Side-chain variants of a minibinder against a bacterial TIGR04076 family protein

The surface covered on the target, a bacterial TIGR04076 family protein, was a largely hydrophobic patch formed by its N-terminal helices and nearby loops, with charged residues at the rim. A 70-residue minibinder laid its first helix along this patch, and its second and third helices met the edges. All structures and outcomes described here were computed, and none was measured experimentally.

Target sequence: MEVEQIWERFQKHMEYTDEELAVFQSDPLKVKMVTQTPDFVKCRVIAEVVESHGCHAKHRVGDRFVLTAGGQLIEEECPKHMCISAVAEISKVMPAIFERLLNNSDPNFERVDVVQCPDVGLDKGGWGQILMKVYVERSA

Starting binder sequence: SPNELITEEEIQLIYLLFIPYFESLMGPGYKKKLAALEKAFDRFQDLVNKGIATKKDGMKFLNEMDAIMQ

Folding the sequences together gives this model.
């Protein structure tokens, strides 16, 4: 096994041109970041609905949006129908979670604990609202 | 030599390659593919943590990743 064989597989999978691969390789922080998070693939970001009032998408308490640590929704573990506005609010906290994982910090740090959808609720001129608790689970 | 110990650089590059493979799991059969990939990763990581992983072990893991993703 040679390091060139590993890079060739990476380039093919990412669909990089030779020039794009060279740009990637020129940043040693990208390679260092990956090697400092070996359990990255075992992490799941969970946005769990903890309050729901008048939600048009019918999101209920206990519903879970499940994402890879890289930010991909896992189709089979998410609600069948997903409010795009709720997903957009989840996406806003993903960079902070990602940075904590890359630095071997506690990804469940308090300040990214609760996220609300952008609907302001019936009593404030909206229609309803959900609140979601966002946290990281590790698979066994 | 396939029995030679894997280098730190080779370990780092294998883990770099692992991320895009993991991120392309989505679709039918995702749970089975994920379980297989995690099991293969755990076997390789265990050899690395014990300091006994060889270049053959690294190539075996790469081939397992490819097979799972097909």
């Amino acid at each position: 096994m040679e390091v060139e064989q590993i890079w060739e597989r990476f380039q093919k999978h990412m669909e990089y041109t030779d020039e794009e691969l060279a740009v990637f390789q020129s940043d040693p922080l990208k390679v260092k970041m990956v090697t400092q998070t070996p359990d990255f693939v075992k992490c799941r970001v969970i946005a769990e609905v903890v309050e729901s009032h008048g939600c048009h998408a019918k999101h209920r308490v206990g519903d879970r949006f499940v994402l890879t640590a890289g930010g991909q929704l896992i189709e089979e573990e998410c609600p069948k129908h997903m409010c795009i506005s709720a997903v957009a609010e989840i996406s806003k906290v993903m960079p902070a979670i990602f940075e904590r994982l890359l630095n071997n910090s506690d990804p469940n740090f308090e300040r990214v604990d609760v996220v609300q959808c952008p609907d302001v609720g019936l009593d404030k001129g909206g229609w309803g609202q959900i609140l979601m608790k966002v946290y990281v689970e590790r698979s066994a | 030599s396939p029995n030679e110990l894997i280098t730190e650089e080779e370990i780092q590059l294998i883990y770099l390659l692992f991320i895009p493979y993991f991120e392309s799991l989505m679709g039918p059969g995702y749970k089975k593919k994920l379980a297989a990939l995690e099991k293969a990763f755990d076997r390789f990581q265990d050899l690395v943590n014990k300091g006994i992983a060889t270049k053959k072990d690294g190539m075996k893991f790469l081939n397992e990743m490819d097979a799972i993703m097909q």

Each mutant was made from, and compared with, the best design up to that point, called the parent sequence. All changes were in the binder.

Q12E placed a charge on a helix 1 side chain that rested against target T35. Predicted affinity was essentially unchanged, and Q12 was kept. The glutamate still met T35, suggesting that its similar shape was enough for this contact.

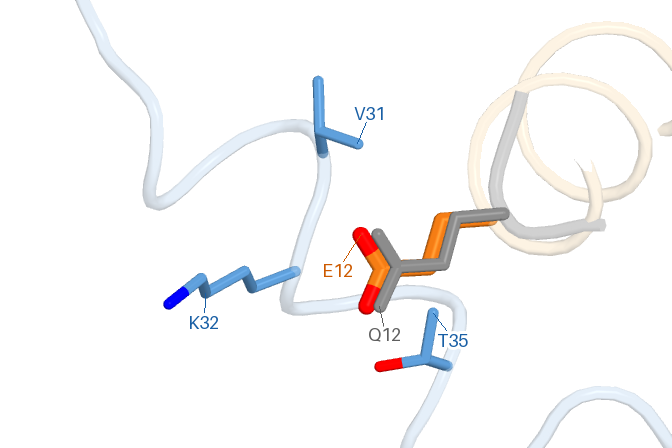
Q12E beside target V31, K32 and T35, with the old side chain in gray, the new one in orange and target residues in blue. Only one of the repeated predictions is pictured each time, with dashes for its possible hydrogen bonds; a bond that most other predictions lack is treated as absent in the text.

E9L and F22Q were combined in helix 1, where E9 had touched target V3 and F22 had lain against target V41 and T68. The modelled interaction got weaker, and both were discarded. The mutant could not be placed reliably on the target, so loss of the aromatic ring was only one possible cause.

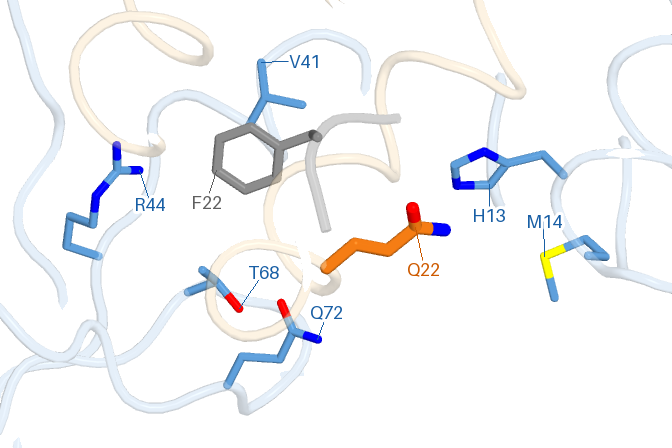
F22Q laid onto the parent's pose, near target V41, R44, T68 and Q72.

L16I altered a helix 1 leucine nestled among target W7, F10, F24 and V34. This mutant was a poorer predicted binder, and its position on the target was uncertain. Isoleucine branches closer to the backbone and may have fitted this pocket less well despite being similarly hydrophobic.

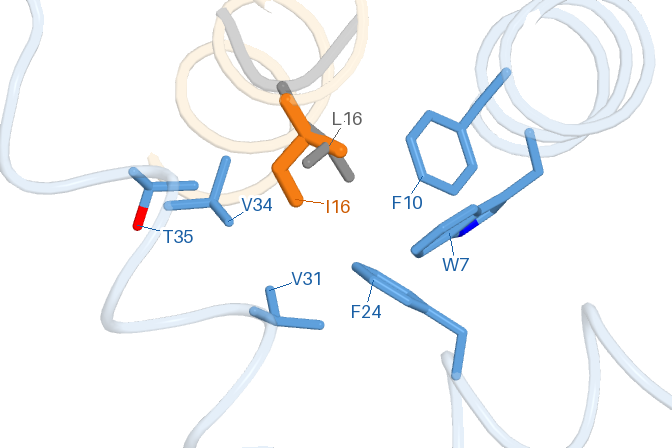
L16I among target W7, F10, F24 and V34.

Q45L in helix 2 and G58V in helix 3 replaced residues that only grazed target P38 and M1, respectively. Predicted affinity was lower, and no dependable binding geometry emerged. Valine may have crowded the space around the former glycine, but the two changes were not separated.

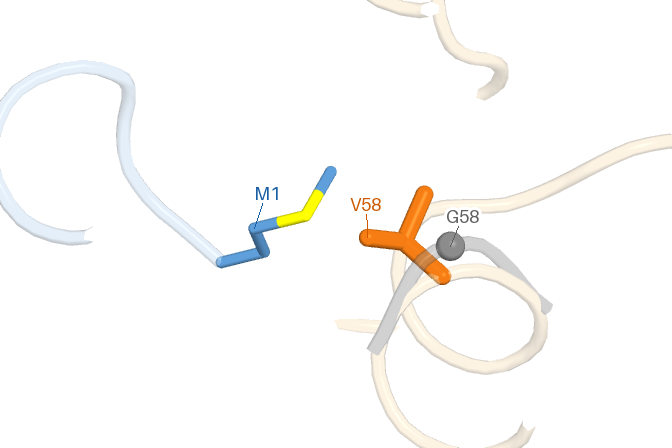
G58V laid onto the parent's pose, beside target M1.

Y15A removed a helix 1 ring that leaned on target P38, while M59H replaced a helix 3 methionine touching target M1. The pair weakened the modelled interaction. The new contacts could not be established, although either change might have cost nonpolar packing.

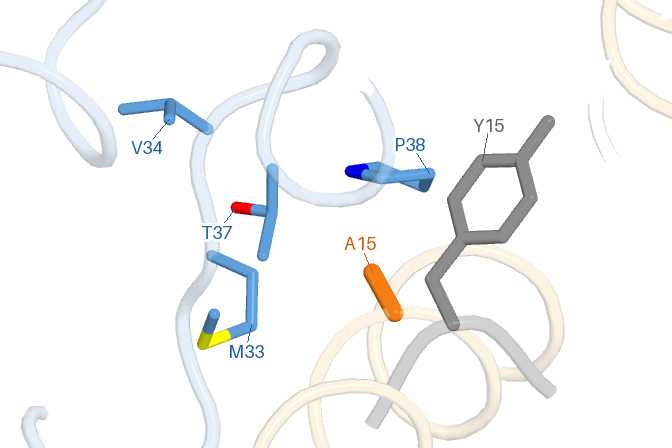
Y15A near target M33, V34, T37 and P38.

E10D shortened a helix 1 side chain lying against target M1, and E38N neutralized the helix 2 salt-bridge partner of target R44. The result was a poorer predicted binder with no well-defined placement. Shorter reach or loss of the charge pair could have been responsible. The starting design remained the parent sequence.

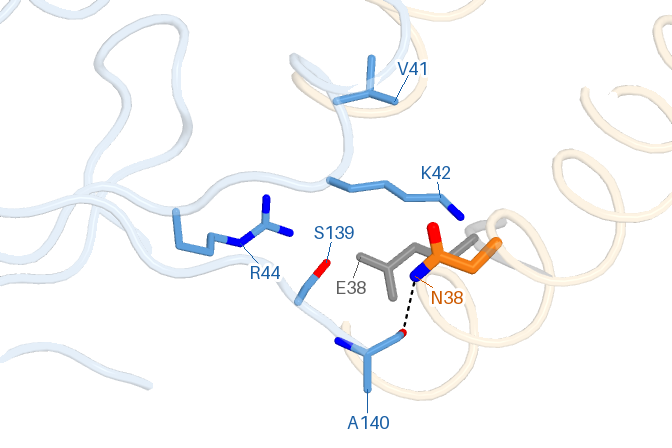
E38N near target V41, K42 and R44.

P20A replaced a proline within helix 1 that touched target F10, H13 and M14 and made a backbone hydrogen bond to H13. Predicted affinity was much higher, and the mutant became the parent sequence. Alanine kept only the F10 contact and the hydrogen bond. Elsewhere, binder I14 reached target I6 and binder E23 gained hydrogen bonds to target T68 and the G70 backbone, while binder Y30 lost one to target E77. Proline lacks the amide hydrogen needed for regular helical bonding, so its removal probably let the helix settle better along the target.

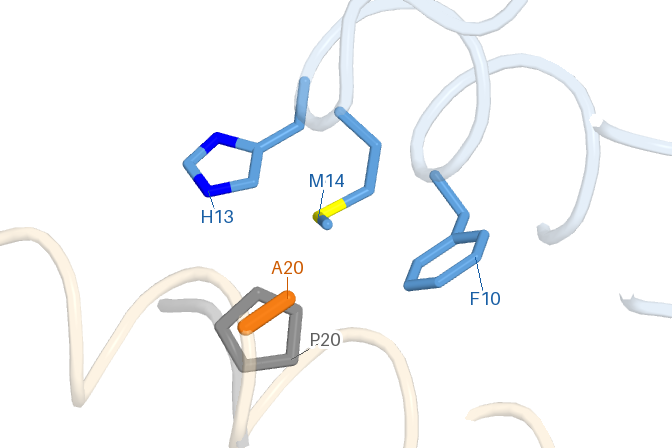
P20A beside target F10, H13 and M14.

F22H and Y30D were made together. F22 had contacted target V41 and T68, and Y30, in helix 2, had touched target I74 and E75 and hydrogen-bonded to the E76 backbone. The modelled interaction got stronger, and both changes were carried forward. H22 retained only V41, and D30 had no persistent partner. Binder Y15 and I19 gained target T35, and I19 also reached P38, while binder Y15 and L16 left target V34. This shift in helix 1 packing may have helped, but the comparison could not credit either change alone.

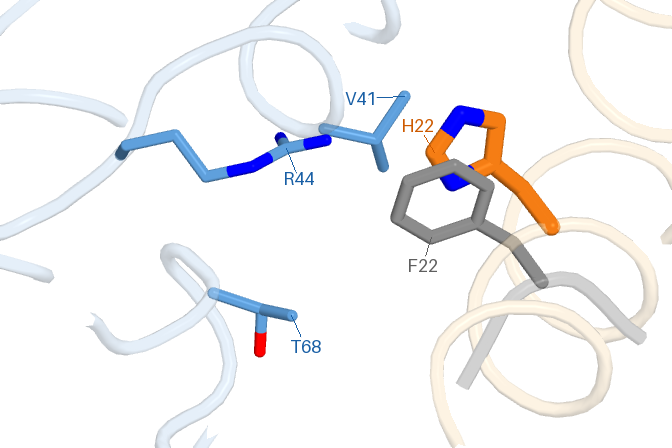
F22H near target V41, R44 and T68.

L16F and M59F introduced rings where leucine had met target W7, F10, F24 and V31 and methionine had met target M1. Predicted affinity fell, and neither was retained. F16 gained target V34 but lost W7 and V31, whereas F59 added target Q5. Together with L16I, this suggested a pocket suited to the shape of leucine, though M59F may have contributed.

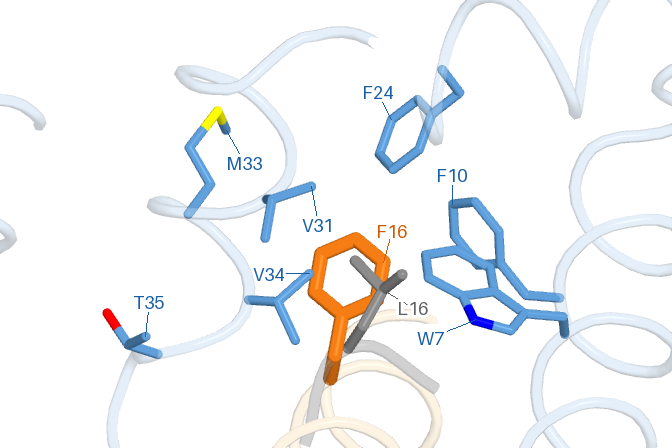
L16F among target W7, F10, F24, V31 and V34.

I19H changed a helix 1 residue surrounded by target V34, T35, P38, F40 and V41. A weaker modelled interaction followed. Histidine kept only V34 and F40, probably because a flat, polar ring filled this mostly nonpolar hollow less completely.

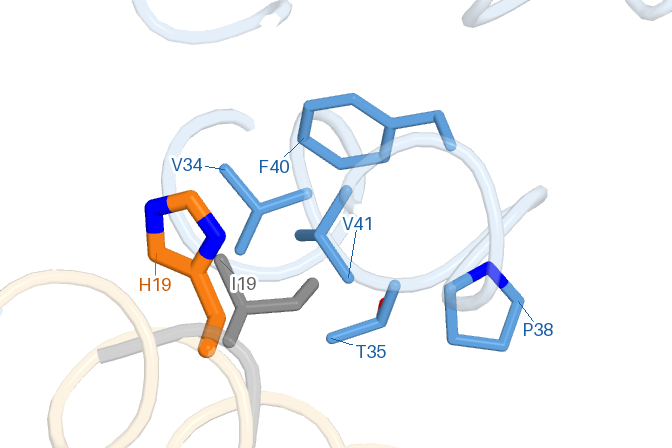
I19H among target V34, T35, P38, F40 and V41.

L13E put a carboxylate on helix 1 where leucine had contacted target V3, I6 and W7. The mutant was a poorer predicted binder. Glutamate kept those neighbors and added a hydrogen bond to W7, which likely did not repay the cost of drawing a charge out of water.

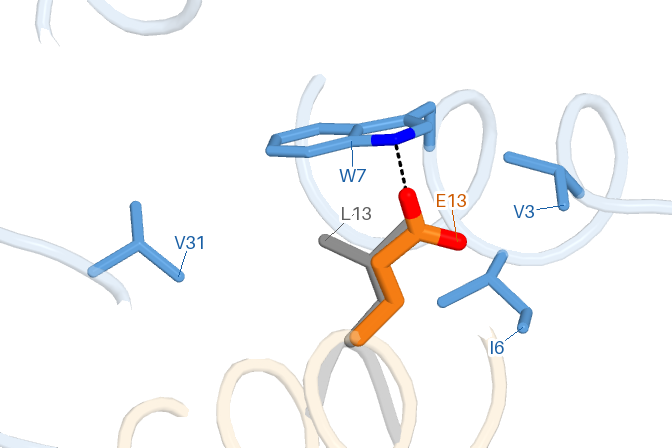
L13E beside target V3, I6, W7 and V31.

H22F restored the original ring at a position touching target V41, leaving binder D30 in place. Predicted affinity was lower, so histidine stayed. Phenylalanine also touched V41, and the contacts did not explain the difference. The comparison did isolate a preference for histidine over phenylalanine in this background.

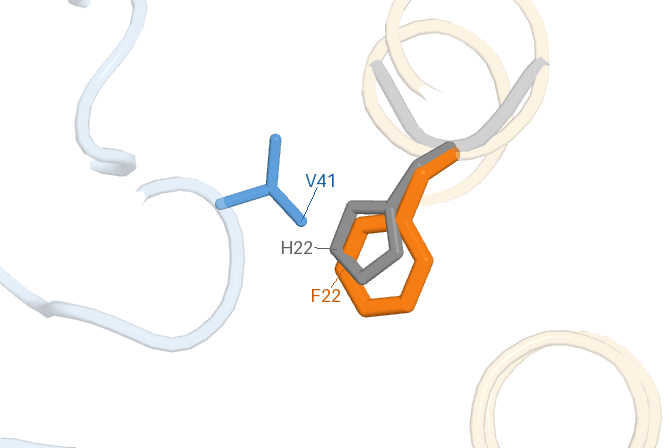
H22F beside target V41.

E23Q removed the charge from a helix 1 residue that made both a backbone and a side-chain hydrogen bond with target Q72. The modelled interaction was about as strong as before, and E23 was kept. Only the backbone bond remained, implying that the charge and the other bond added little.

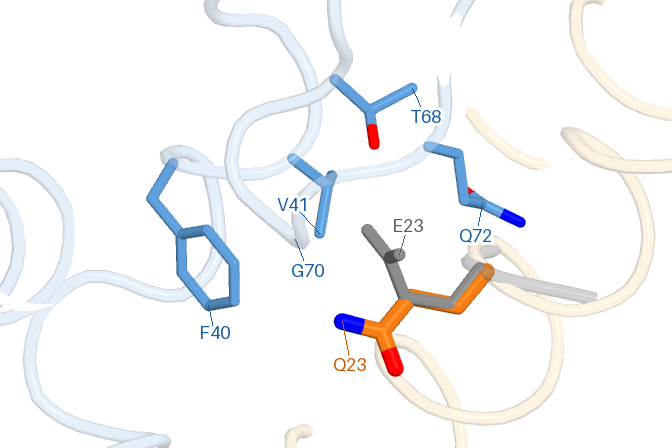
E23Q near target T68, G70 and Q72.

F18L trimmed a helix 1 side chain resting on target V41. Predicted affinity hardly moved, and the parent sequence stood. Leucine still covered V41, and binder H22 gained a hydrogen bond to its backbone, perhaps offsetting the packing that binder Y15 and I19 lost around target P38.

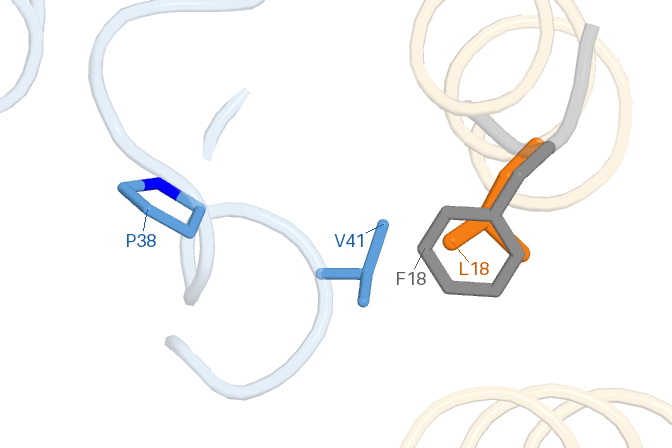
F18L beside target P38 and V41.

Q45H replaced a helix 2 glutamine that only brushed target P38 and D39. This gave a better predicted binder, which became the parent sequence. Histidine sat against P38, and its ring plausibly offered the proline a broader face. Leucine had been tried here only alongside G58V, so the need for a ring remained unproven.

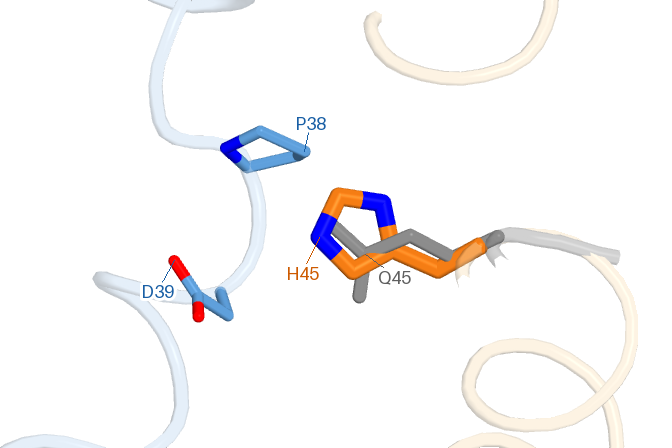
Q45H beside target P38 and D39.

M26Q changed a residue in the loop after helix 1 that lay against target T68 and Q72. There was no appreciable difference in predicted affinity, and methionine was retained. Glutamine kept both contacts, as might be expected for a side chain of similar length on a polar surface.

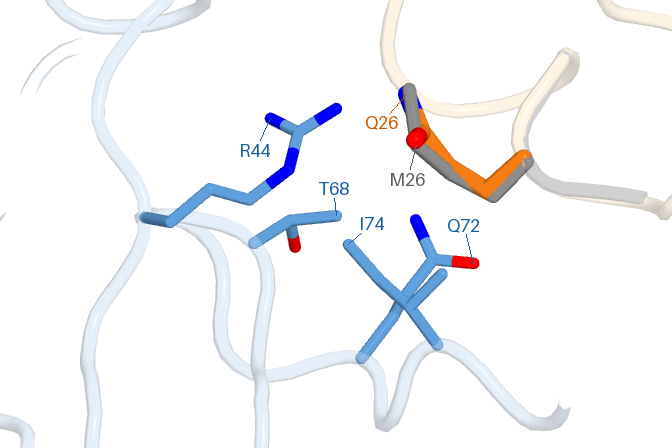
M26Q near target R44, T68, Q72 and I74.

The best design of the series carried P20A, F22H, Y30D and Q45H. It was a far better predicted binder than the start, and its interface was modelled with confidence.

Final binder sequence: SPNELITEEEIQLIYLLFIAYHESLMGPGDKKKLAALEKAFDRFHDLVNKGIATKKDGMKFLNEMDAIMQ

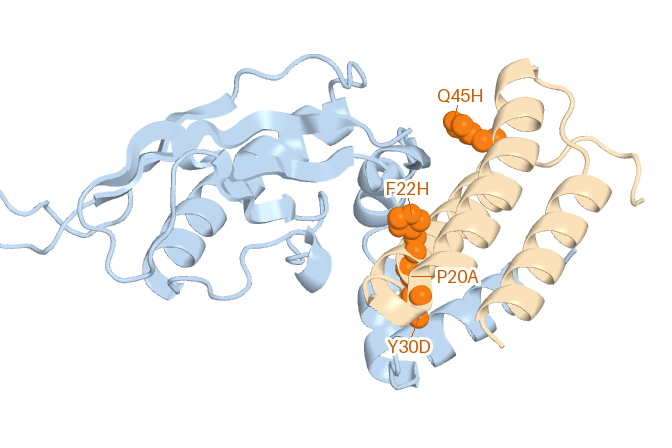
The whole final complex, with the target in pale blue, the binder in pale orange and side chains that differ from the start as orange spheres.

Overall, the predictions favored a first helix with alanine rather than proline at position 20 and a closely fitted aliphatic face. Binder L13, L16 and L17 covered the region around target I6, W7 and F10, while binder I19 filled the hollow between target V34 and V41. Histidine was preferred at binder position 22, against target V41, and at position 45, where it joined binder Y15 and F41 around target P38. At the rim, binder D42, D66 and K31 formed salt bridges with target K42, R9 and E76, respectively, although their contributions were not tested. Binder positions 12, 18, 23 and 26 each tolerated a substitute of similar size or character. The predictions disfavored an acidic residue at 13, branching near the backbone at 16 and a polar ring at 19; an aromatic ring at 16 was also suspect, but was examined only in a paired change.